# A nanobody against the toxin RelE

The target is the addiction module toxin RelE from Gammaproteobacteria, and the binder is a 117-residue nanobody. All structures and binding effects here, however plausible, are predictions rather than measurements.

Target sequence: MRVISKKPIREFWERHPEGRPVLEEWFRKVSRLAAVSFPELRQVFRSADYVDGYTLFDVGGNKYRIATVIHYDRQRLYVREVMTHAEYDRNAWRRK

Starting nanobody: QVQLQESGGGLVQAGGSLRLSCAASGSGLSIADFGWYRQAPGKQRELVAVIDDEGTFYADSVKGRFTISRDNAKNTVYLQMDSLRPEDTAVYYCNALLPENLIDQYWGQGTQVTVSS

Predicted structure:
Amino acid sequence: MRVISKKPIREFWERHPEGRPVLEEWFRKVSRLAAVSFPELRQVFRSADYVDGYTLFDVGGNKYRIATVIHYDRQRLYVREVMTHAEYDRNAWRRK
Amino acid sequence: QVQLQESGGGLVQAGGSLRLSCAASGSGLSIADFGWYRQAPGKQRELVAVIDDEGTFYADSVKGRFTISRDNAKNTVYLQMDSLRPEDTAVYYCNALLPENLIDQYWGQGTQVTVSS
Repeated sequence: MRVISKKPIREFWERHPEGRPVLEEWFRKVSRLAAVSFPELRQVFRSADYVDGYTLFDVGGNKYRIATVIHYDRQRLYVREVMTHAEYDRNAWRRK
Repeated sequence: QVQLQESGGGLVQAGGSLRLSCAASGSGLSIADFGWYRQAPGKQRELVAVIDDEGTFYADSVKGRFTISRDNAKNTVYLQMDSLRPEDTAVYYCNALLPENLIDQYWGQGTQVTVSS
């Protein structure tokens, strides 16, 4: 599916260079994925969660979280926010 | 609230052209993405084209024939349909996403496009 966009991911790893390899791997996996539902997506991303219309990814073990909105009919994933685990625990991404 | 109003549908002969318009109205309008979908009788609604911050996308069945564009001053999205075929016959719906949550989709009422052979 298409990721809209790579920019917030790139801006995040510019602040967190150690996370770049795992975030690039996530981007590659999602870009090649053709899942048509959350259950199909979860077969590939076993730790993914669905909360209040958001699909949340665990990246780099437990280091990073990516909050997204996925429209499966569009085959498009919209990046809401890329976070450290600590930032995610503070619920910063929900305040928007 | 956002309301979407399509126009420009009608009857056209194969090989002809139509231009669909969709005007968005509502307070504080900012539209993240516009999309065009279509639904032929007895078929599921399908994506035709999307325009977003990074560009445009087209279904393979319409590439090279259809062009999506937007006029932000008018909050209007367009679908230019050239080289129309009978299989393009459908109700065409515009769709919008708002930037604040991207979850809620807004839909127009649809406009009929009929392409005769």

Residues are numbered sequentially along each chain, not by an antibody scheme.

The starting design sits mainly against the target's strands. From CDR3, Leu97 rests on the target's His71, Arg74 and Tyr78, Leu102 on Val69 and Tyr78, and Ile103 on Gly53, Tyr54 and Val69. Nanobody Asp33 and Glu54 form salt bridges with target Arg74 and Arg2, respectively, while Tyr37, Asn95 and Gln105 hydrogen-bond to target Asp73, Arg74 and His71, in that order.

Each mutant is built on and compared with the baseline, the best design so far. Mutations are always in the nanobody.

## The loops over the target's strands

Q: What happens with Asp52 to Trp in CDR2, plus Glu100 to Asp and Leu102 to Ile in CDR3?

A: The combination is predicted to be strongly deleterious and is dropped. In the baseline, Asp52 and Glu100 only graze the target's Ile4 and Arg80, while Leu102 adds a backbone hydrogen bond with target His71 to its packing. The mutant has no reliable pose. Tryptophan's bulk or isoleucine's branching could interfere, but the mutations cannot be separated.

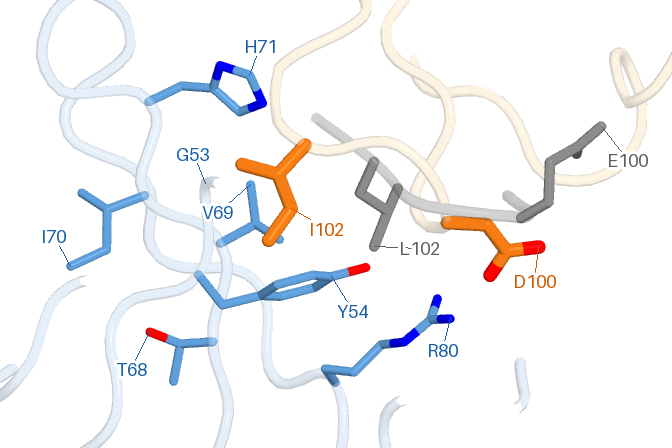
Leu102 to Ile and Glu100 to Asp, overlaid on the baseline pose near target Val69, His71 and Arg80, with old side chains gray, new ones orange and target residues blue. In every panel, a dashed line is a polar contact in that particular model; the text follows the consensus of the predictions, so the two can differ.

Q: How does Leu97 to Gln in CDR3 fare?

A: It is predicted to be strongly deleterious, so leucine stays. The packing against target His71, Arg74 and Tyr78 gives way to an uncertain pose. A polar amide probably suits these ring faces and arginine's carbon chain less well than a hydrocarbon does.

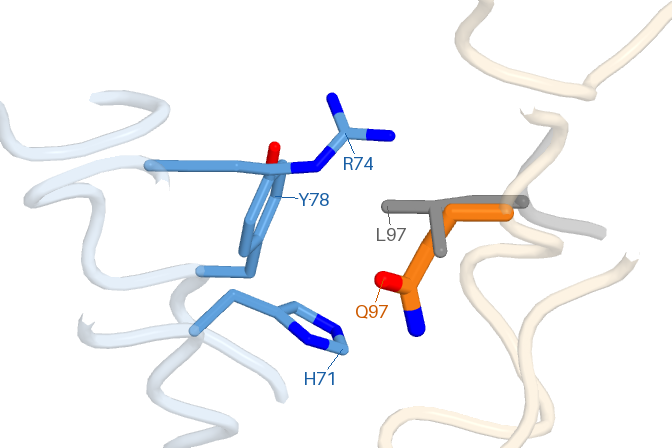
Leu97 to Gln, overlaid on the baseline pose beside target His71, Arg74 and Tyr78.

## Around the target's Arg74

Q: What does Gly35 to Asp in CDR1 do?

A: The prediction is deleterious, and glycine is retained. Gly35 just brushes the target's Arg74, and with aspartate no dependable binding mode emerges. Despite the nearby positive charge, there may be too little room for a carboxylate.

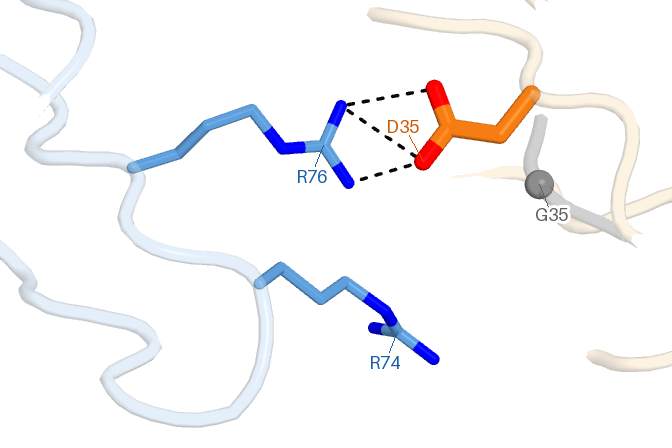
Gly35 to Asp, near target Arg74 and Arg76.

Q: What about Leu97 to Ile?

A: This mutation is predicted to be beneficial and enters the baseline. Isoleucine covers the same target residues, His71, Arg74 and Tyr78, and nanobody Asp52 now packs against target Ile4. Branching closer to the backbone may improve the fit or steady the loop.

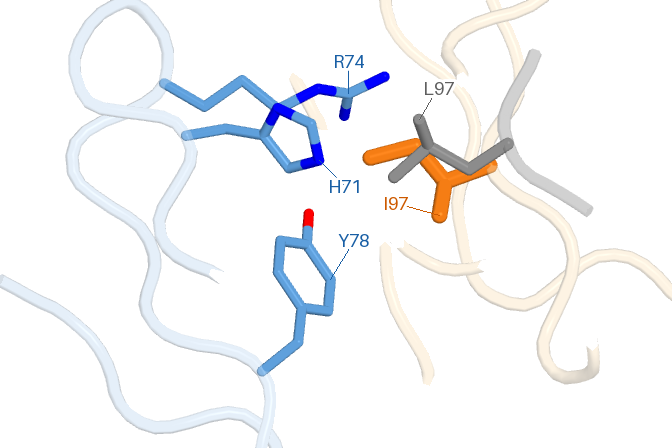
Leu97 to Ile, with target His71, Arg74 and Tyr78.

## CDR2 and the neighbouring contacts

Q: What comes of Gly55 to Ser and Phe57 to Lys in CDR2, with Ile103 to Leu in CDR3?

A: The set is predicted to be neutral and is not kept. Ser55 hydrogen-bonds to target Arg2 and Arg76, where glycine had no stable contact. Lys57 lies along target Arg74 and Gln75, whereas phenylalanine only skimmed Arg76. Leu103 keeps isoleucine's partners, and nanobody Asp52 gains a salt bridge to target Arg2. Extra contacts need not mean stronger predicted binding.

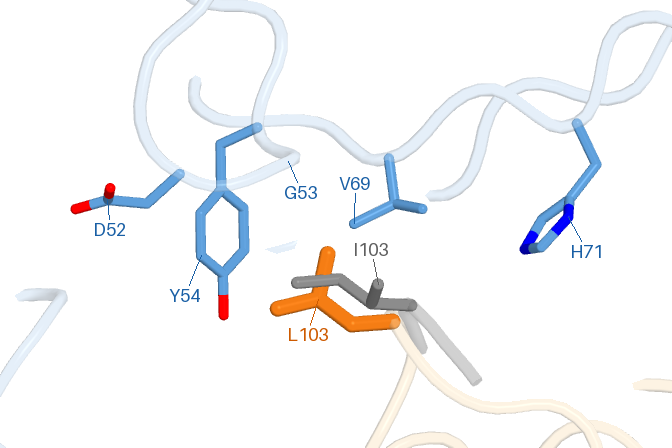
Ile103 to Leu, with target Gly53, Tyr54 and Val69.

Q: And Gly55 to Ser paired with Leu102 to Phe?

A: A neutral effect is predicted, leaving the baseline unchanged. Ser55 again reaches target Arg2 and Arg76. Phe102 preserves leucine's contacts with target Val69, Tyr78 and His71 but loses its packing on Arg80, which now hydrogen-bonds to the backbone of nanobody Glu100. Gains and losses may cancel.

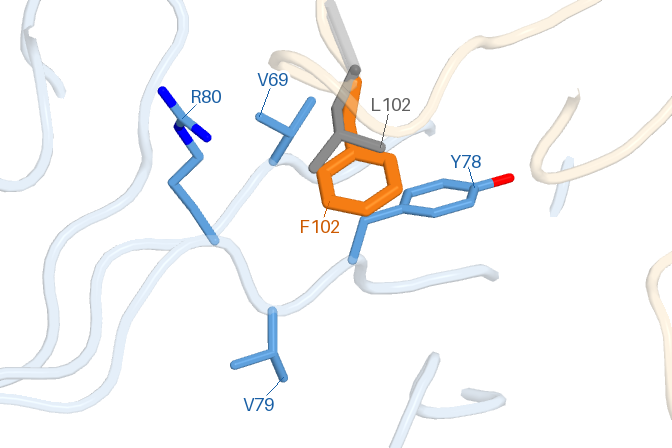
Leu102 to Phe, with target Val69, Tyr78, Val79 and Arg80.

Q: What is the effect of Asp33 to Thr in CDR1?

A: It is predicted to be severely deleterious, and aspartate remains. Asp33 forms a salt bridge with target Arg74 and both hydrogen-bonds to and packs against Tyr78. The threonine mutant cannot be placed with confidence, plausibly because an uncharged side chain cannot replace that ion pair.

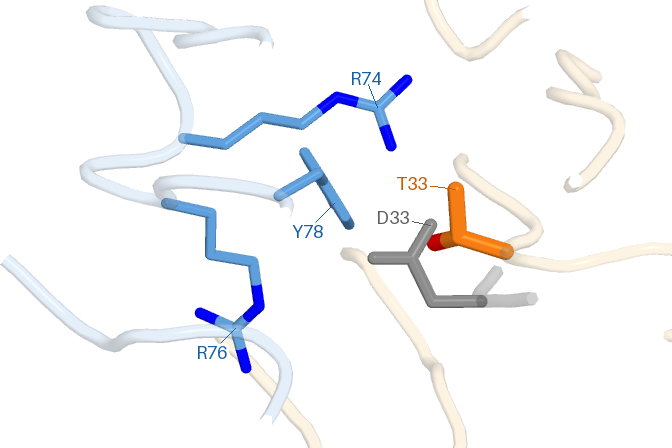
Asp33 to Thr, near target Arg74, Arg76 and Tyr78.

Q: How do Gly55 to Ser and Phe57 to Lys fare with Pro99 to Phe in CDR3?

A: Together they are predicted to be beneficial, and all three join the baseline. Ser55 and Lys57 repeat their earlier contacts, while Phe99 meets target Ile4, where proline had no lasting partner. Nanobody Asp33 and Asp52 gain salt bridges to target Arg76 and Arg2, respectively. Covering the hydrophobic Ile4 with a ring may help, but Phe99 is never tested alone.

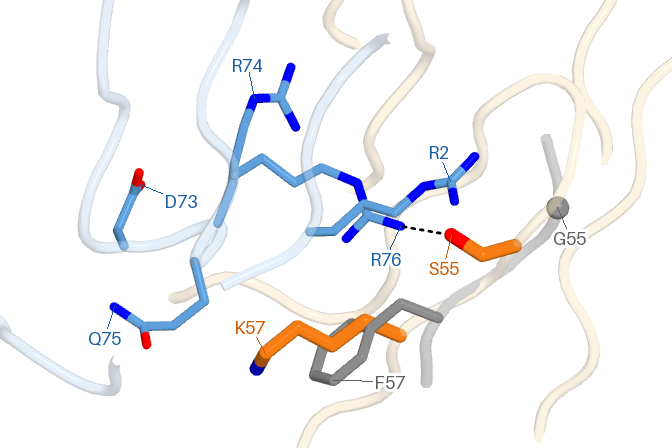
Phe57 to Lys and Gly55 to Ser, with target Arg2, Arg74, Gln75 and Arg76.

## The surface around the target's Tyr78

Q: What does Leu102 to Phe do by itself on this baseline?

A: Here it is predicted to be beneficial and is carried forward. Phenylalanine keeps all of leucine's partners on the target: Val69, Tyr78, Arg80 and His71. Nanobody Ala32 and Phe99 lose their packing on target Tyr78 and Ile4, respectively. The broader ring may cover its patch better, and the earlier neutral pairing suggests that context matters.

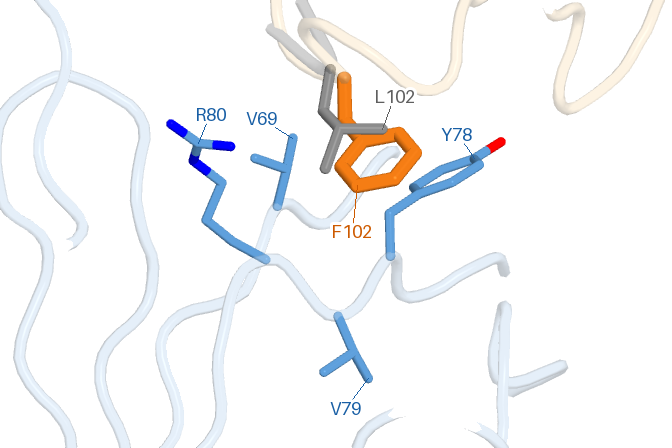
Leu102 to Phe, beside target Val69, Tyr78, Val79 and Arg80.

Q: What follows from Asp52 to Trp with Ile97 to Val?

A: A strongly deleterious effect is predicted, and neither is adopted. Asp52 by now forms salt bridges with target Arg2 and Arg76, and Ile97 packs against His71, Arg74 and Tyr78. The mutant finds no convincing pose. Tryptophan removes a charge and valine shortens a hydrophobic contact, so either could be responsible.

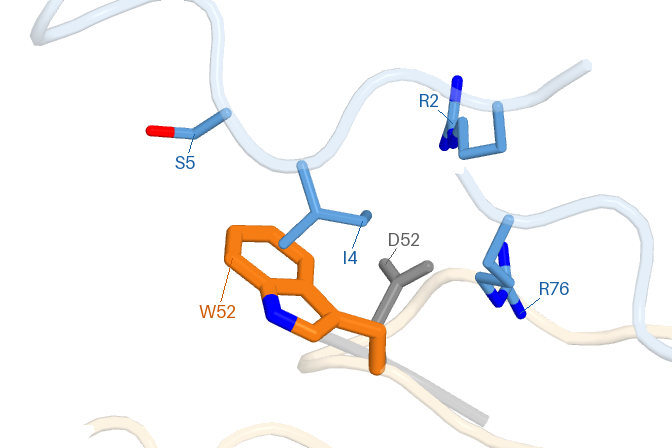
Asp52 to Trp, near target Arg2, Ile4 and Arg76.

Q: And Ile97 to Asp?

A: This is predicted to be highly deleterious, so isoleucine stays. Its packing on target His71, Arg74 and Tyr78 is replaced by no trustworthy pose. As with glutamine, the likely lesson is that this site needs nonpolar surface, even beside an arginine.

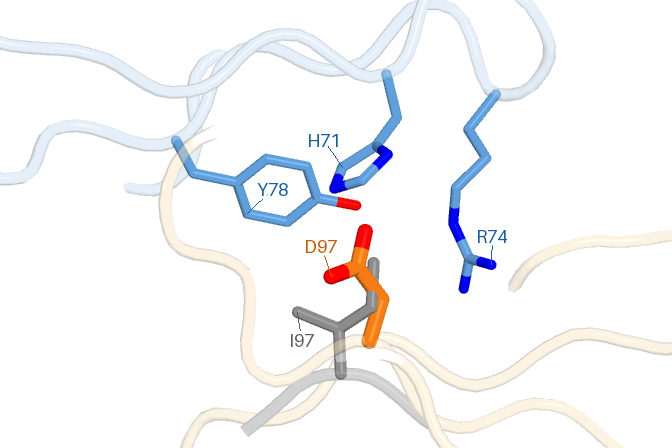
Ile97 to Asp, overlaid on the baseline pose with target His71, Arg74 and Tyr78.

## CDR1 and CDR3 along the strands

Q: How does Phe34 to Met in CDR1 fare?

A: Methionine is predicted to be beneficial and is kept. Both side chains make only marginal contact with target Arg74, but nanobody Ala32 regains target Tyr78, and Asp33 and Phe99 pack against target Ile4. The effect is probably indirect, through how CDR1 is seated.

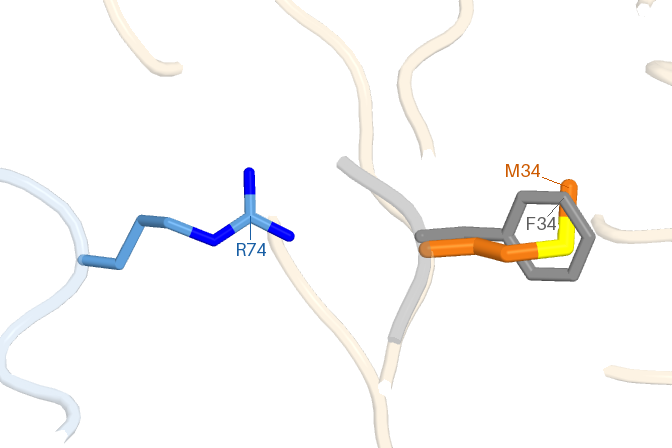
Phe34 to Met, near target Arg74.

Q: What about Glu100 to Gly with Phe102 to Leu?

A: The pair is predicted to be deleterious and is set aside. Gly100 loses glutamate's faint contact with target Arg80, and Leu102 gives up the ring's contacts with Val69, Tyr78 and His71. Nanobody Ile103 moves from target Gly53 and Tyr54 to Tyr78 and Arg80. Leucine held its site in earlier designs, so glycine's flexibility may contribute to the shift.

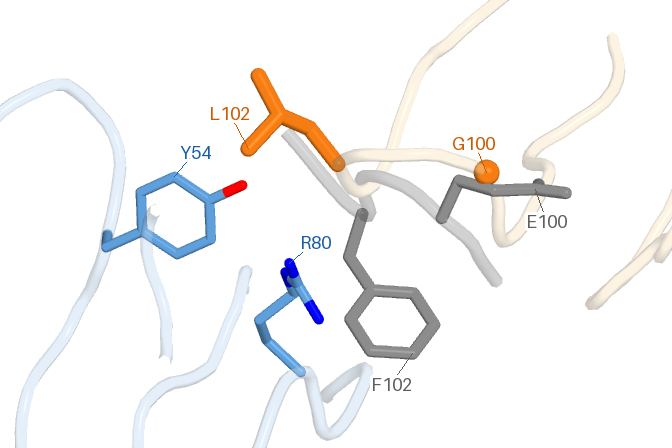
Phe102 to Leu and Glu100 to Gly near target Tyr54 and Arg80, with the baseline overlaid on the mutant pose.

Q: What does Asp33 to Ser do?

A: The predicted effect is deleterious, and the baseline stands. Serine hydrogen-bonds to target Arg74 and still touches Tyr78, but the salt bridges to Arg74 and Arg76 and the hydrogen bond to Tyr78 disappear. Together with threonine, this suggests that a hydroxyl cannot stand in for the charge.

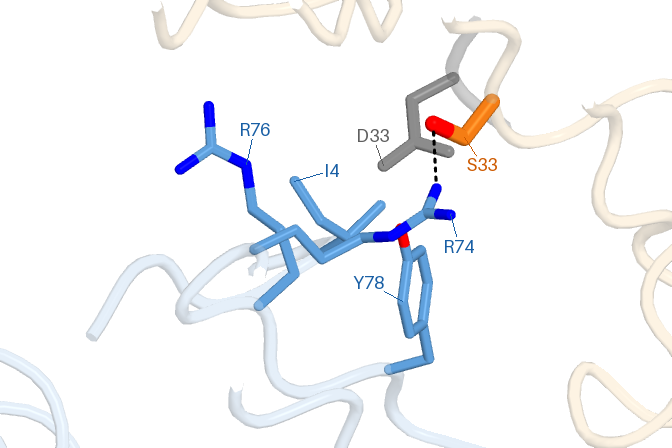
Asp33 to Ser, with target Ile4, Arg74, Arg76 and Tyr78.

## CDR3 between the target's Tyr54 and Arg80

Q: What comes of Ile103 to Leu with Asp104 to Lys?

A: These mutations are predicted to be beneficial, and both enter the baseline. Leu103 packs on target Gly53, Tyr54 and Val69 as isoleucine did, and neither residue at 104 contacts the target consistently. The contacts do not explain the gain or show which mutation supplies it.

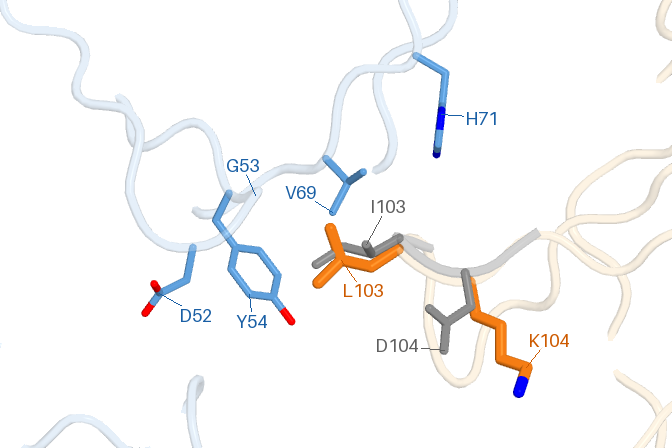
Ile103 to Leu and Asp104 to Lys, near target Gly53, Tyr54 and Val69.

Q: How do Met34 to Ser, Ser55 to Thr and Phe102 to Glu fare?

A: The trio is predicted to be strongly deleterious and is discarded. Position 34 stays peripheral, and Thr55 keeps the hydrogen bond to target Arg76. Glu102 leaves the ring's patch on target Val69, Tyr78 and Val79 for Tyr54 and Arg80, and nanobody Ile97 loses target Arg74. A charge on a hydrophobic patch is a likely cause, though it is not isolated.

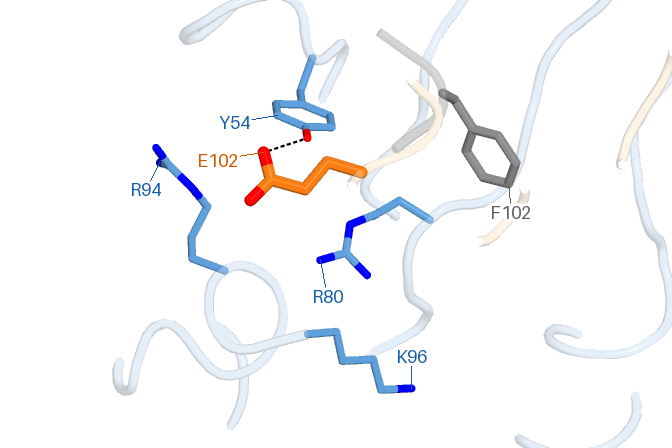
Phe102 to Glu near target Tyr54 and Arg80, with the baseline overlaid on the mutant pose.

Q: What happens with Glu100 to Asp and Phe102 to Tyr?

A: The prediction is strongly deleterious, so neither is kept. Asp100 loses the light contact with target Arg80, and Tyr102 abandons Val69, Tyr78 and Val79 to pack on target Lys96 and hydrogen-bond to its backbone. Nanobody Ile97 loses target His71. The added hydroxyl may not fit the original site, but the shorter Asp100 could also matter.

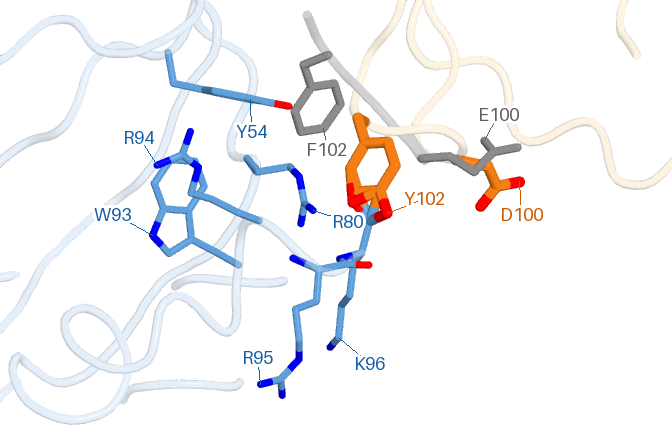
Phe102 to Tyr and Glu100 to Asp near target Arg80 and Lys96, with the baseline overlaid on the mutant pose.

## What this target wants

The best design carries Met34, Ser55, Lys57, Ile97, Phe99, Phe102, Leu103 and Lys104. It is predicted to bind far better than the start, with a confidently modelled interface.

Final nanobody: QVQLQESGGGLVQAGGSLRLSCAASGSGLSIADMGWYRQAPGKQRELVAVIDDESTKYADSVKGRFTISRDNAKNTVYLQMDSLRPEDTAVYYCNAILFENFLKQYWGQGTQVTVSS

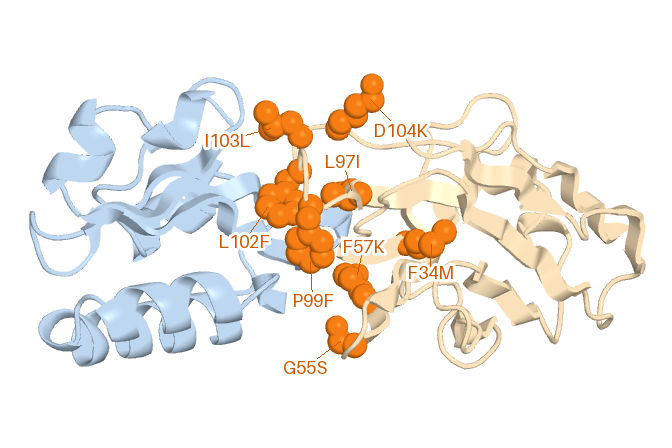
The final complex, with the target pale blue, the nanobody pale orange and side chains that differ from the start as orange spheres.

The predictions favor a hydrophobic CDR3 on the target's strands: Ile97 against His71, Arg74 and Tyr78, Phe102 against Val69, Tyr78 and Val79, and an aliphatic residue at 103 against Gly53, Tyr54 and Val69. Beside this patch they favor carboxylates facing the target's arginines, most clearly Asp33 at Arg74 and Arg76, with Asp52 and Glu54 reaching Arg2. Met34 seems to help indirectly, while Ser55, Lys57, Phe99, Leu103 and Lys104 show a predicted benefit only in groups.

The predictions argue against polar or charged residues at nanobody position 97, a hydroxyl in place of the charge at 33, and aspartate at 35. Trp52, Glu102, Tyr102 and changes to Glu100 are also suspect, although each appears only alongside other mutations.